Designing a small binder for a helical face of a hemerythrin-like protein

How does a small protein get a grip on a surface with so little to hold? The target is a hemerythrin-like domain-containing protein from Actinomycetota, and the sequence shown may be just one domain of it. The site is mostly helical and rich in alanine and valine, with charged arginines and glutamates among them. Small nonpolar side chains offer little area to bury, while charged ones are costly to take out of water unless they find a partner.

The target sequence: MTTSHRTTPDDPGAARAATAVEEPPLDALLRQRRASMRAAMGRFEDAVAAPVREDPAAWVARVAARTAVLRDVVAEHLDGTEGRHGYYAGLIAEAPRLSRAVERLVAEHRRIEAALEDVAVLVGRTLVDRSAADPLREKATELLVLLARHRQHGSDLLWEAYGFDVGGES

The starting binder, a 68-residue minibinder: GKLEVEFNGKDYVFEFEYKGERYKIVLPKKKLSEFLKLLASIREQAKSEEELEEAVKTVFKKLEKLQE

Every structure here is computed rather than measured, and so is every verdict on whether a swap helps binding, harms it or leaves it alone. At the outset, the model cannot place the binder on the target with any confidence. Each candidate is made from the best design so far and compared with it.

1. What happens with leucine in place of Val56, in the binder's second helix? The candidate is less likely to bind, by the model. Leucine adds a carbon and moves the branch point away from the backbone, which could alter how this helix fits against the rest of the binder. Neither version has a reliable placement on the target, however, so contacts cannot supply the reason. Val56 stays.

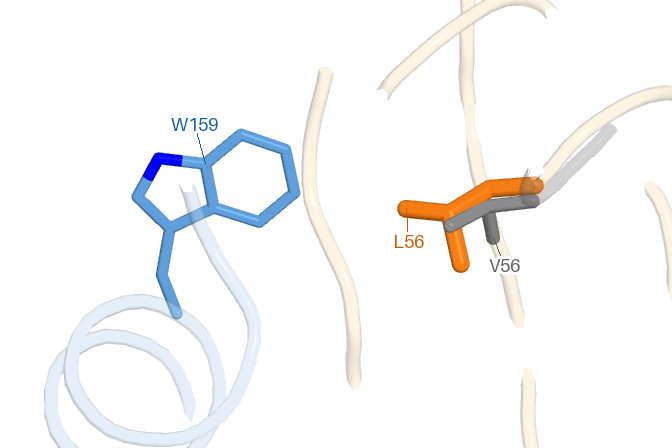
Leucine in place of Val56 near the target's Trp159, with the old binder laid onto the new pose; in the close-ups the old side chain is gray, the new one orange and the target's residues blue. Here and below, any dashes link polar atoms that lie close in one sampled model; the text goes by what most predictions agree on, which may be fewer bonds.

2. What about valine in place of Leu3, in the binder's first strand? The predicted chance of binding is about the same. Valine is smaller and generally comfortable in a strand, but the binder's position on the target is as uncertain as before. The swap is not carried forward.

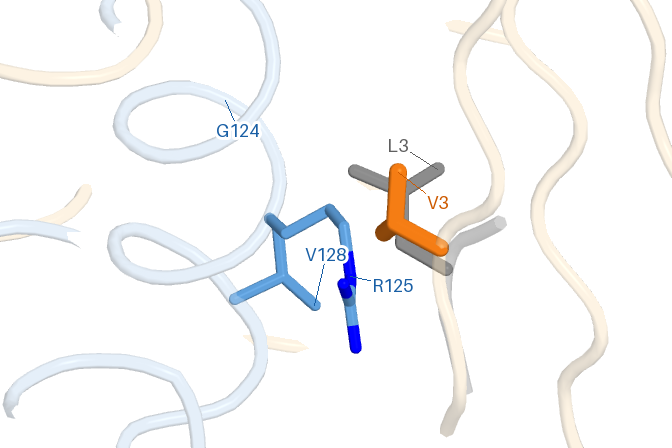
Valine in place of Leu3, with the target's Gly124, Arg125 and Val128.

3. How does the binder respond to histidine in place of Leu39, in its first helix? By the model, it becomes less likely to bind. A polar ring replaces a purely hydrocarbon side chain, which would be costly if the position needs to be buried. That is only an inference, since there is no dependable complex to inspect. Leu39 is retained.

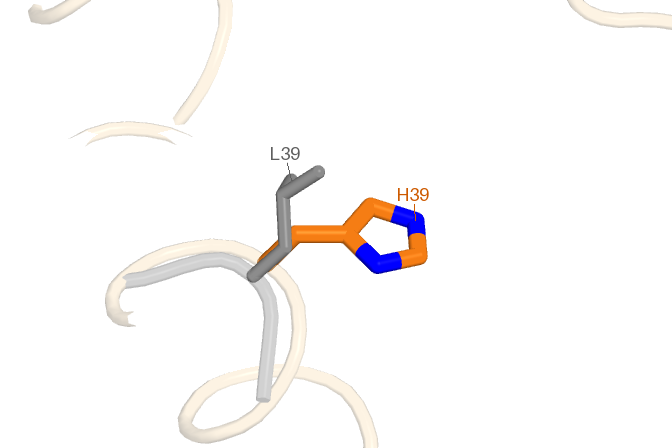
Histidine in place of Leu39, with the old binder laid onto the new pose and no target residue near enough to draw.

4. Suppose the binder's first two strands take tyrosine in place of Leu3, valine in place of Glu4 and arginine in place of Tyr12: what follows? Binding is predicted to be less likely. The swaps add a ring at one position, remove a negative charge at another and trade a ring for a positive charge at the third. With the placement still unresolved, none can be singled out, and all are dropped.

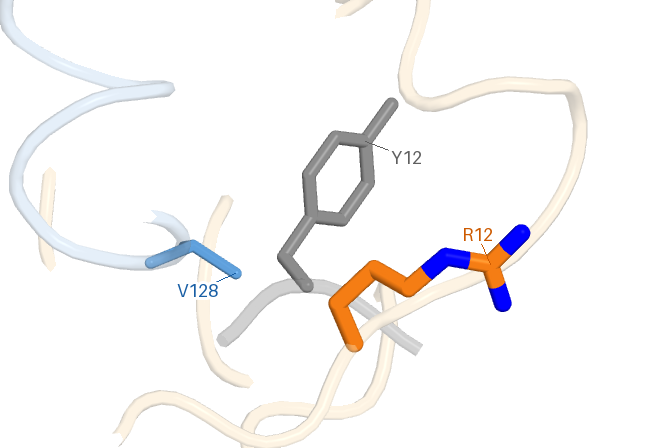
Arginine in place of Tyr12 near the target's Val128, with the old binder laid onto the new pose.

5. What does the binder's first helix make of arginine in place of Leu36, arginine in place of Lys37 and tyrosine in place of Leu39? The model rates this candidate less likely to bind. Lysine to arginine preserves the charge, whereas losing both leucines makes the helix more polar. That may matter against a largely nonpolar site, but no trustworthy contacts exist to confirm it. The starting design remains the best design so far.

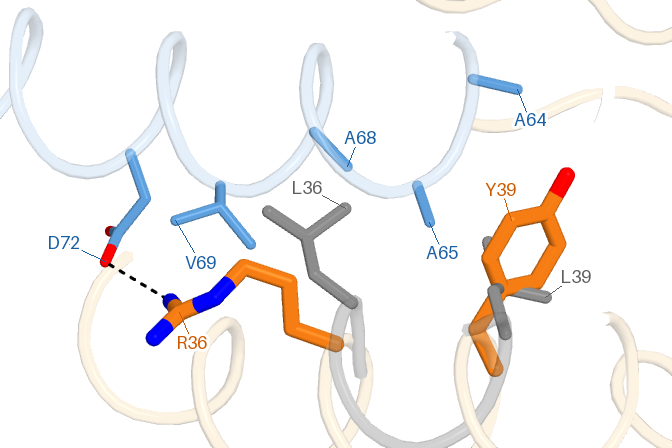
Arginine in place of Leu36 and tyrosine in place of Leu39, with the target's Ala64, Ala65, Ala68, Val69 and Asp72 and the old binder laid onto the new pose.

6. And phenylalanine in place of Leu39, with isoleucine in place of Glu49 and methionine in place of Leu52 in the binder's second helix? This candidate is less likely to bind, by the model. All the incoming side chains are nonpolar, yet the binder still finds no definite seat. Extra hydrophobic surface is evidently not enough in itself, and the swaps are set aside.

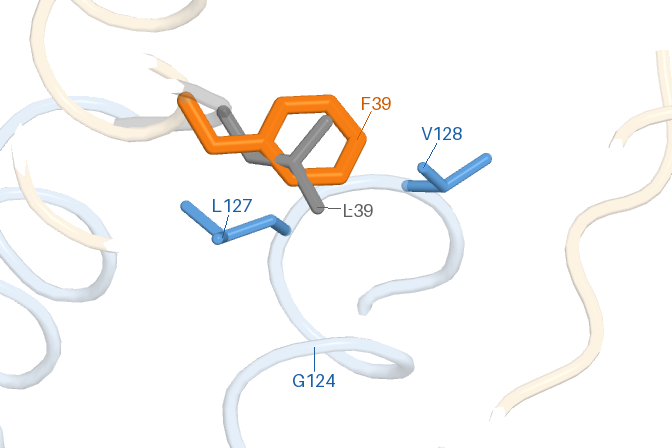
Phenylalanine in place of Leu39, with the target's Gly124, Leu127 and Val128.

7. What comes of valine in place of Leu32, in the binder's first helix? The model finds binding about as likely as before. The side chain shortens but stays branched and nonpolar. Because both versions are placed uncertainly, the tie says little about what this position needs in a formed interface. Leu32 stays.

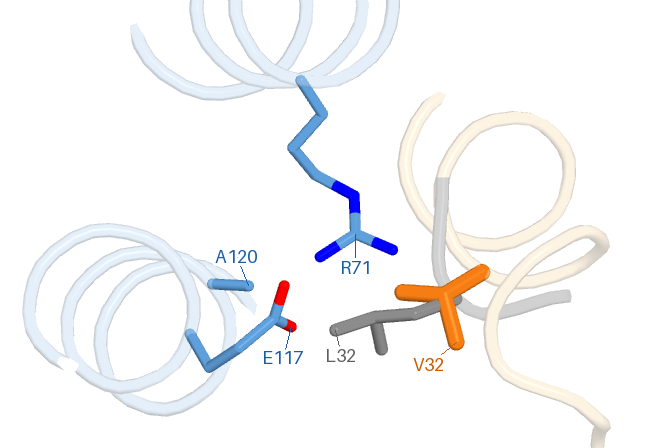
Valine in place of Leu32, with the target's Arg71, Glu117 and Ala120.

8. What happens with leucine in place of Glu44, further along the same binder helix? The candidate is far more likely to bind, by the model, and for the first time it has a well-defined position on the target. Leu44 rests against the target's Ala61. An alanine's methyl group offers nothing to a carboxylate, so glutamate would probably give up water here without compensation, while leucine gains from being buried. This single swap seems to let the whole binding face settle, and the candidate becomes the best design so far.

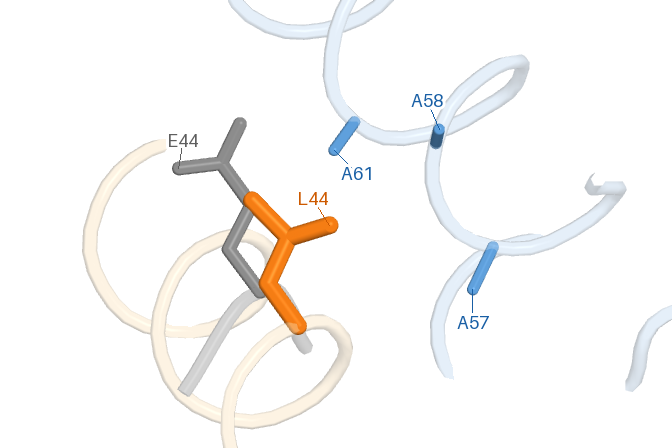
Leucine in place of Glu44, with the target's Ala57, Ala58 and Ala61.

9. What if the binder carries serine in place of Tyr12, glutamate in place of Arg43 and arginine in place of Glu49? It is far less likely to bind, by the model, and its placement becomes uncertain again. Tyr12 had lain against the target's Glu117 and Val121. Arg43 had touched the target's Ala57 and Leu127 and hydrogen-bonded to the backbone of Leu127 and Val128, while Glu49 formed a salt bridge with the target's Arg130. Arg43 also sits near that same positive Arg130, so reversing its charge might look attractive. But glutamate cannot donate those hydrogen bonds, arginine at 49 cannot keep the salt bridge, and serine covers much less than a ring. Any of these losses could contribute, and none of the swaps is kept.

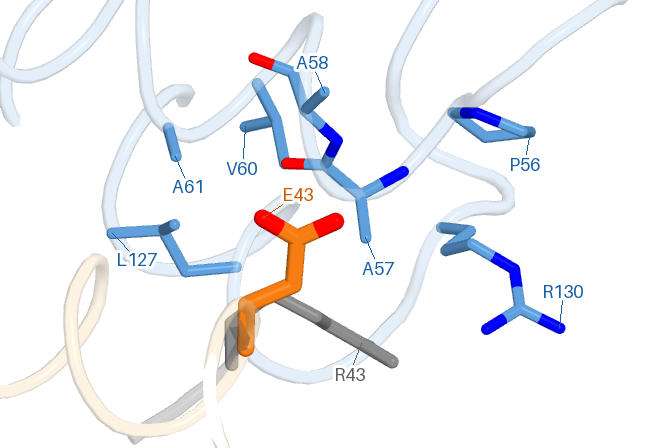
Glutamate in place of Arg43, laid onto the earlier design's pose, with the target's Ala57, Leu127, Arg130 and neighbors.

10. How does the binder fare with proline in place of Phe16, tryptophan in place of Leu36 and alanine in place of Leu52? The predicted likelihood of binding falls sharply, and the model can no longer place it reliably. Phe16, in the second strand, and Leu52 had both met the target's Val128, while Leu36 lay against the target's Ala120 and Val123. Proline removes a backbone hydrogen-bond donor from a strand, tryptophan may be too bulky for its space, and alanine has little reach. The blame cannot be divided among them, and the best design so far stands.

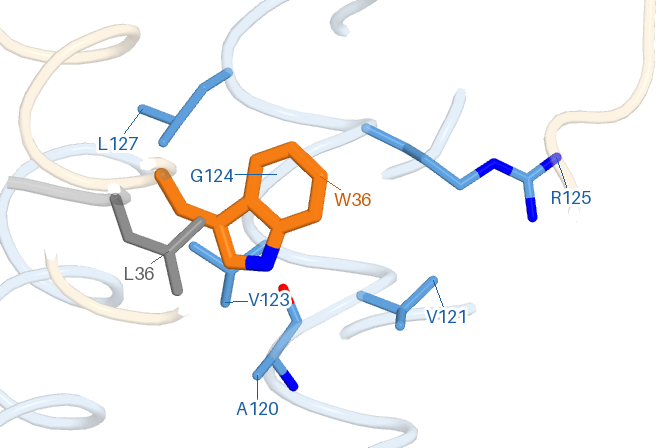
Tryptophan in place of Leu36, laid onto the earlier design's pose, with the target's Ala120, Val123, Leu127 and neighbors.

11. What about phenylalanine in place of Leu52 alone? By the model, this candidate is more likely to bind. Where leucine reached the target's Val128, the ring reaches both Val128 and Leu127, and the binder's Leu44 now touches the target's Ala58 as well. A broader nonpolar side chain plausibly covers this end of the target helix more fully. Phe52 joins Leu44 in the best design so far.

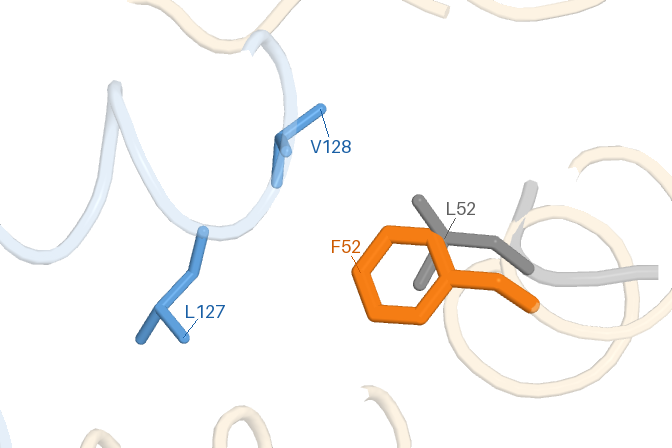
Phenylalanine in place of Leu52, with the target's Leu127 and Val128.

12. What follows from serine in place of Phe7, phenylalanine in place of Leu44 and methionine in place of Phe52? Binding becomes far less likely, by the model, and the binder shifts on the target. Phe44 makes no lasting contact, whereas leucine had covered the target's Ala58 and Ala61. Met52 meets the target's Ala57 instead of Leu127 and Val128. Elsewhere, the binder's Val5 leaves the target's Val121, its Ser33 leaves Ala68, and its Lys29 loses a backbone hydrogen bond to Arg71. Position 7, in the first strand, has no steady hold on the target in either form, though its ring may support the binder's own fold. No swap is isolated, and all are discarded.

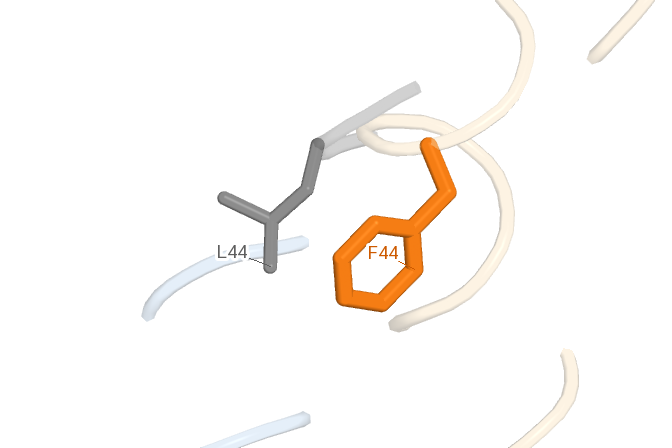
Phenylalanine in place of Leu44, with the old binder laid onto the new pose and no target residue near enough to draw.

13. What do we get from phenylalanine in place of Tyr12, valine in place of Leu39 and leucine in place of Val56? The model finds the candidate less likely to bind, although several contacts appear. Phe12 meets the target's Glu117 and Ala120 as well as Val121, Val39 keeps the contact with Leu127, and Leu56 just grazes Val128. The binder's Val5 gains a contact with the target's Gly124 and a backbone hydrogen bond to Arg125. Its Ser33 trades a hydrogen bond to the target's Arg71 for one to the backbone of Ala68, while its Leu36 leaves Ala120 and its Arg43 stops resting against Leu127. These mixed changes do not clearly explain the decline. Leucine at 56 also did worse alone, which makes it a suspect but no more. The best design so far is unchanged.

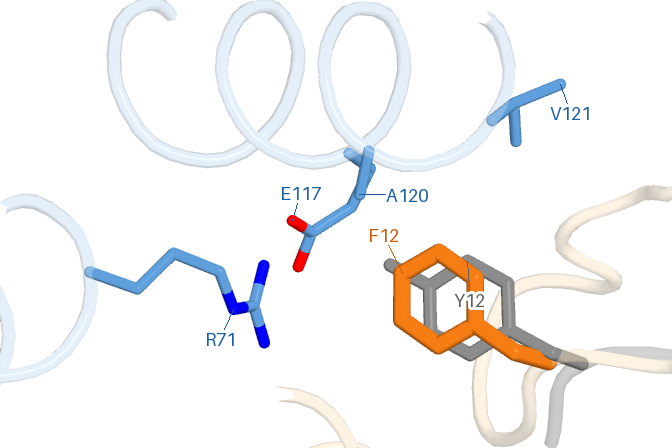
Phenylalanine in place of Tyr12, with the target's Arg71, Glu117, Ala120 and Val121.

14. What happens with isoleucine in place of each of the binder's Lys2, Leu3 and Ser33? The candidate is far less likely to bind, by the model, and loses its defined position. In the first strand, Lys2 had only brushed the target's Val128, while Leu3 lay against Gly124 and Val128. Ser33, in the first helix, had touched the target's Ala68 and hydrogen-bonded to Arg71. Isoleucine has no hydroxyl for that bond and needs more room, a plausible cause, though the strand swaps may share responsibility. None is carried forward.

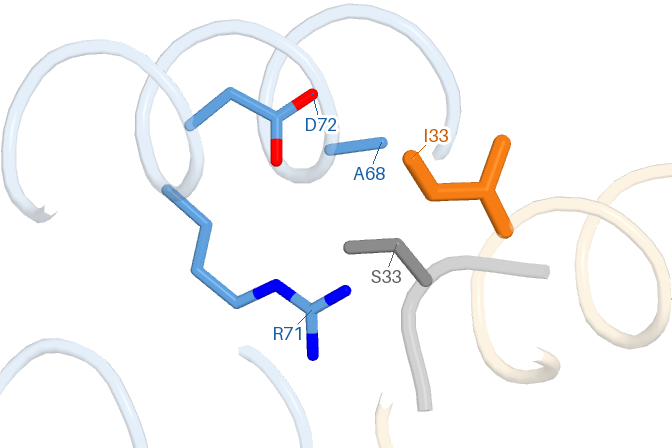
Isoleucine in place of Ser33, with the target's Ala68, Arg71 and Asp72.

15. How about alanine in place of Leu32? The model makes binding far less likely and no longer settles on a placement. The binder's Leu32 had bridged the target's Arg71 and Ala120, which lie on different helices. Arginine has a hydrocarbon stem that a leucine can lean on, and alanine is probably too short to span the gap. Valine made little difference here earlier, but it is larger than alanine and was tried before there was a defined interface to lose. Leu32 stays.

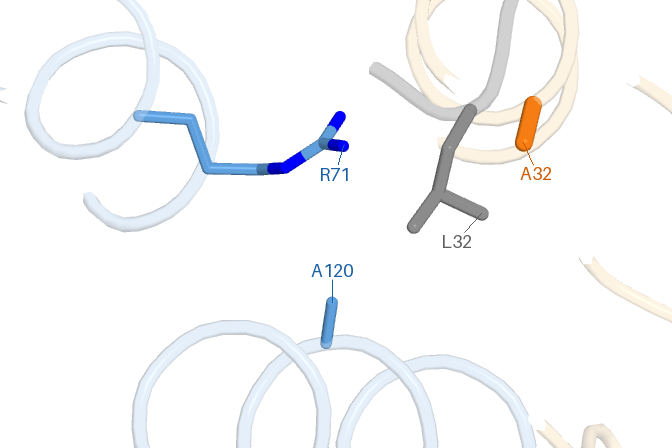
Alanine in place of Leu32, laid onto the earlier design's pose, with the target's Arg71 and Ala120.

16. What is the effect of valine in place of Leu3, tyrosine in place of Phe16 and valine in place of Lys37? Together they make the binder more likely to bind, by the model. Val3 keeps the target's Val128 and meets Arg125 instead of Gly124. Tyr16 preserves the ring contact with Val128, and Val37 only skims the target's Ala68, which lysine had rested against. The binder's Val5 gains a backbone hydrogen bond to the target's Arg125, while its Arg43 no longer lies against Leu127. The first strand may be better seated, although that bond also appeared in candidate 13, and valine at 3 was neutral alone in the starting design. The credit belongs to the group, and all three swaps enter the best design so far.

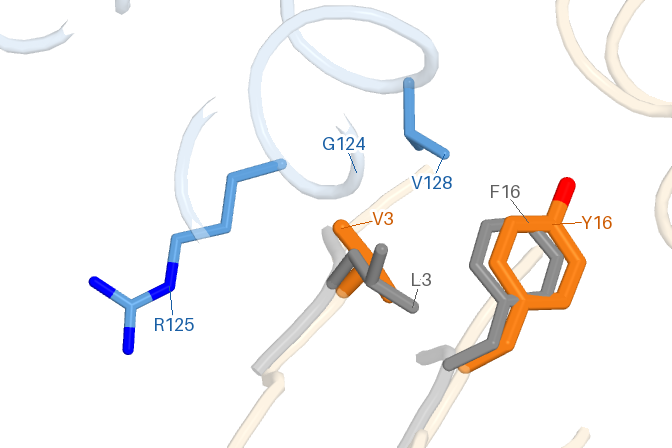
Valine in place of Leu3 and tyrosine in place of Phe16, with the target's Gly124, Arg125 and Val128.

17. What does aspartate in place of Glu4 do in the binder's first strand? It leaves the predicted chance of binding essentially unchanged. Glutamate had only a glancing contact with the target's Arg125, and the shorter aspartate has no steady one. The binder's Arg43 settles back against the target's Leu127. The charge is preserved and the lost contact was marginal, which probably explains the tie. Glu4 is retained.

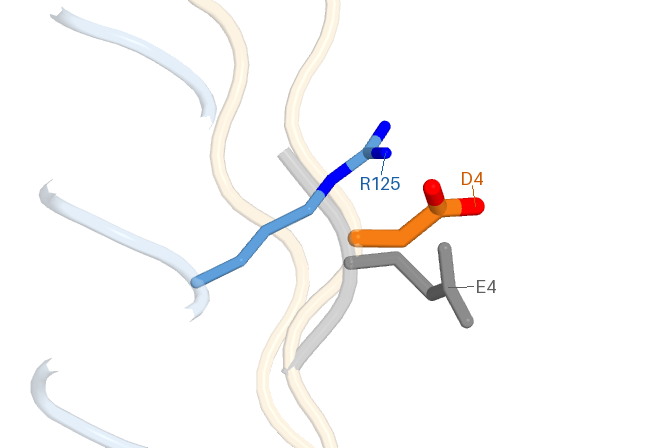
Aspartate in place of Glu4, with the target's Arg125.

The best design overall is candidate 16, which differs from the start by Val3, Tyr16, Val37, Leu44 and Phe52. By the model, it is far more likely to bind than the starting design, and its interface is predicted with confidence.

Its sequence: GKVEVEFNGKDYVFEYEYKGERYKIVLPKKKLSEFLVLLASIRLQAKSEEEFEEAVKTVFKKLEKLQE

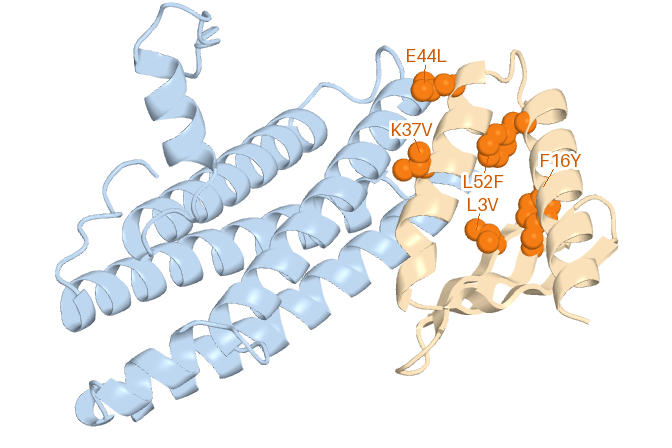
The whole final complex, with the target pale blue, the binder pale orange and the side chains that differ from the start as orange spheres.

So what does this target want from a binder? The predictions favor a first helix that lays nonpolar side chains along the site. The clearest evidence is for Leu44, over the target's Ala58 and Ala61, and Leu32, against the target's Arg71. Between them, the binder's Leu36 covers the target's Ala120, Val123 and Leu127, its Leu39 meets Leu127, and its Ala40 meets Ala61. Around the target's Val128, the model favors phenylalanine over leucine at binder position 52, accompanied in the final design by Val3 and the ring of Tyr16. The binder's Val5 and Tyr12 cover the target's Val121.

Polar groups appear to earn their places where they have partners, though these were mostly tested in combination. The binder's Ser33 and the backbone of its Lys29 hydrogen-bond to the target's Arg71, its Tyr12 to Glu117, and its Val5, through a backbone bond, to Arg125. The binder's Arg43 bonds to the backbone of the target's Leu127 and Val128, and its Glu49 pairs with Arg130.

The predictions disfavor glutamate at binder position 44 and alanine at 32, as well as histidine at 39 and leucine at 56 in the starting design. Grouped swaps also counsel against reversing the charges at 43 and 49, putting large rings at 36 or 44, or replacing Ser33 with a bulky nonpolar residue. What the model favors is nonpolar side chains sized to their spaces, with the polar partnerships around them left intact.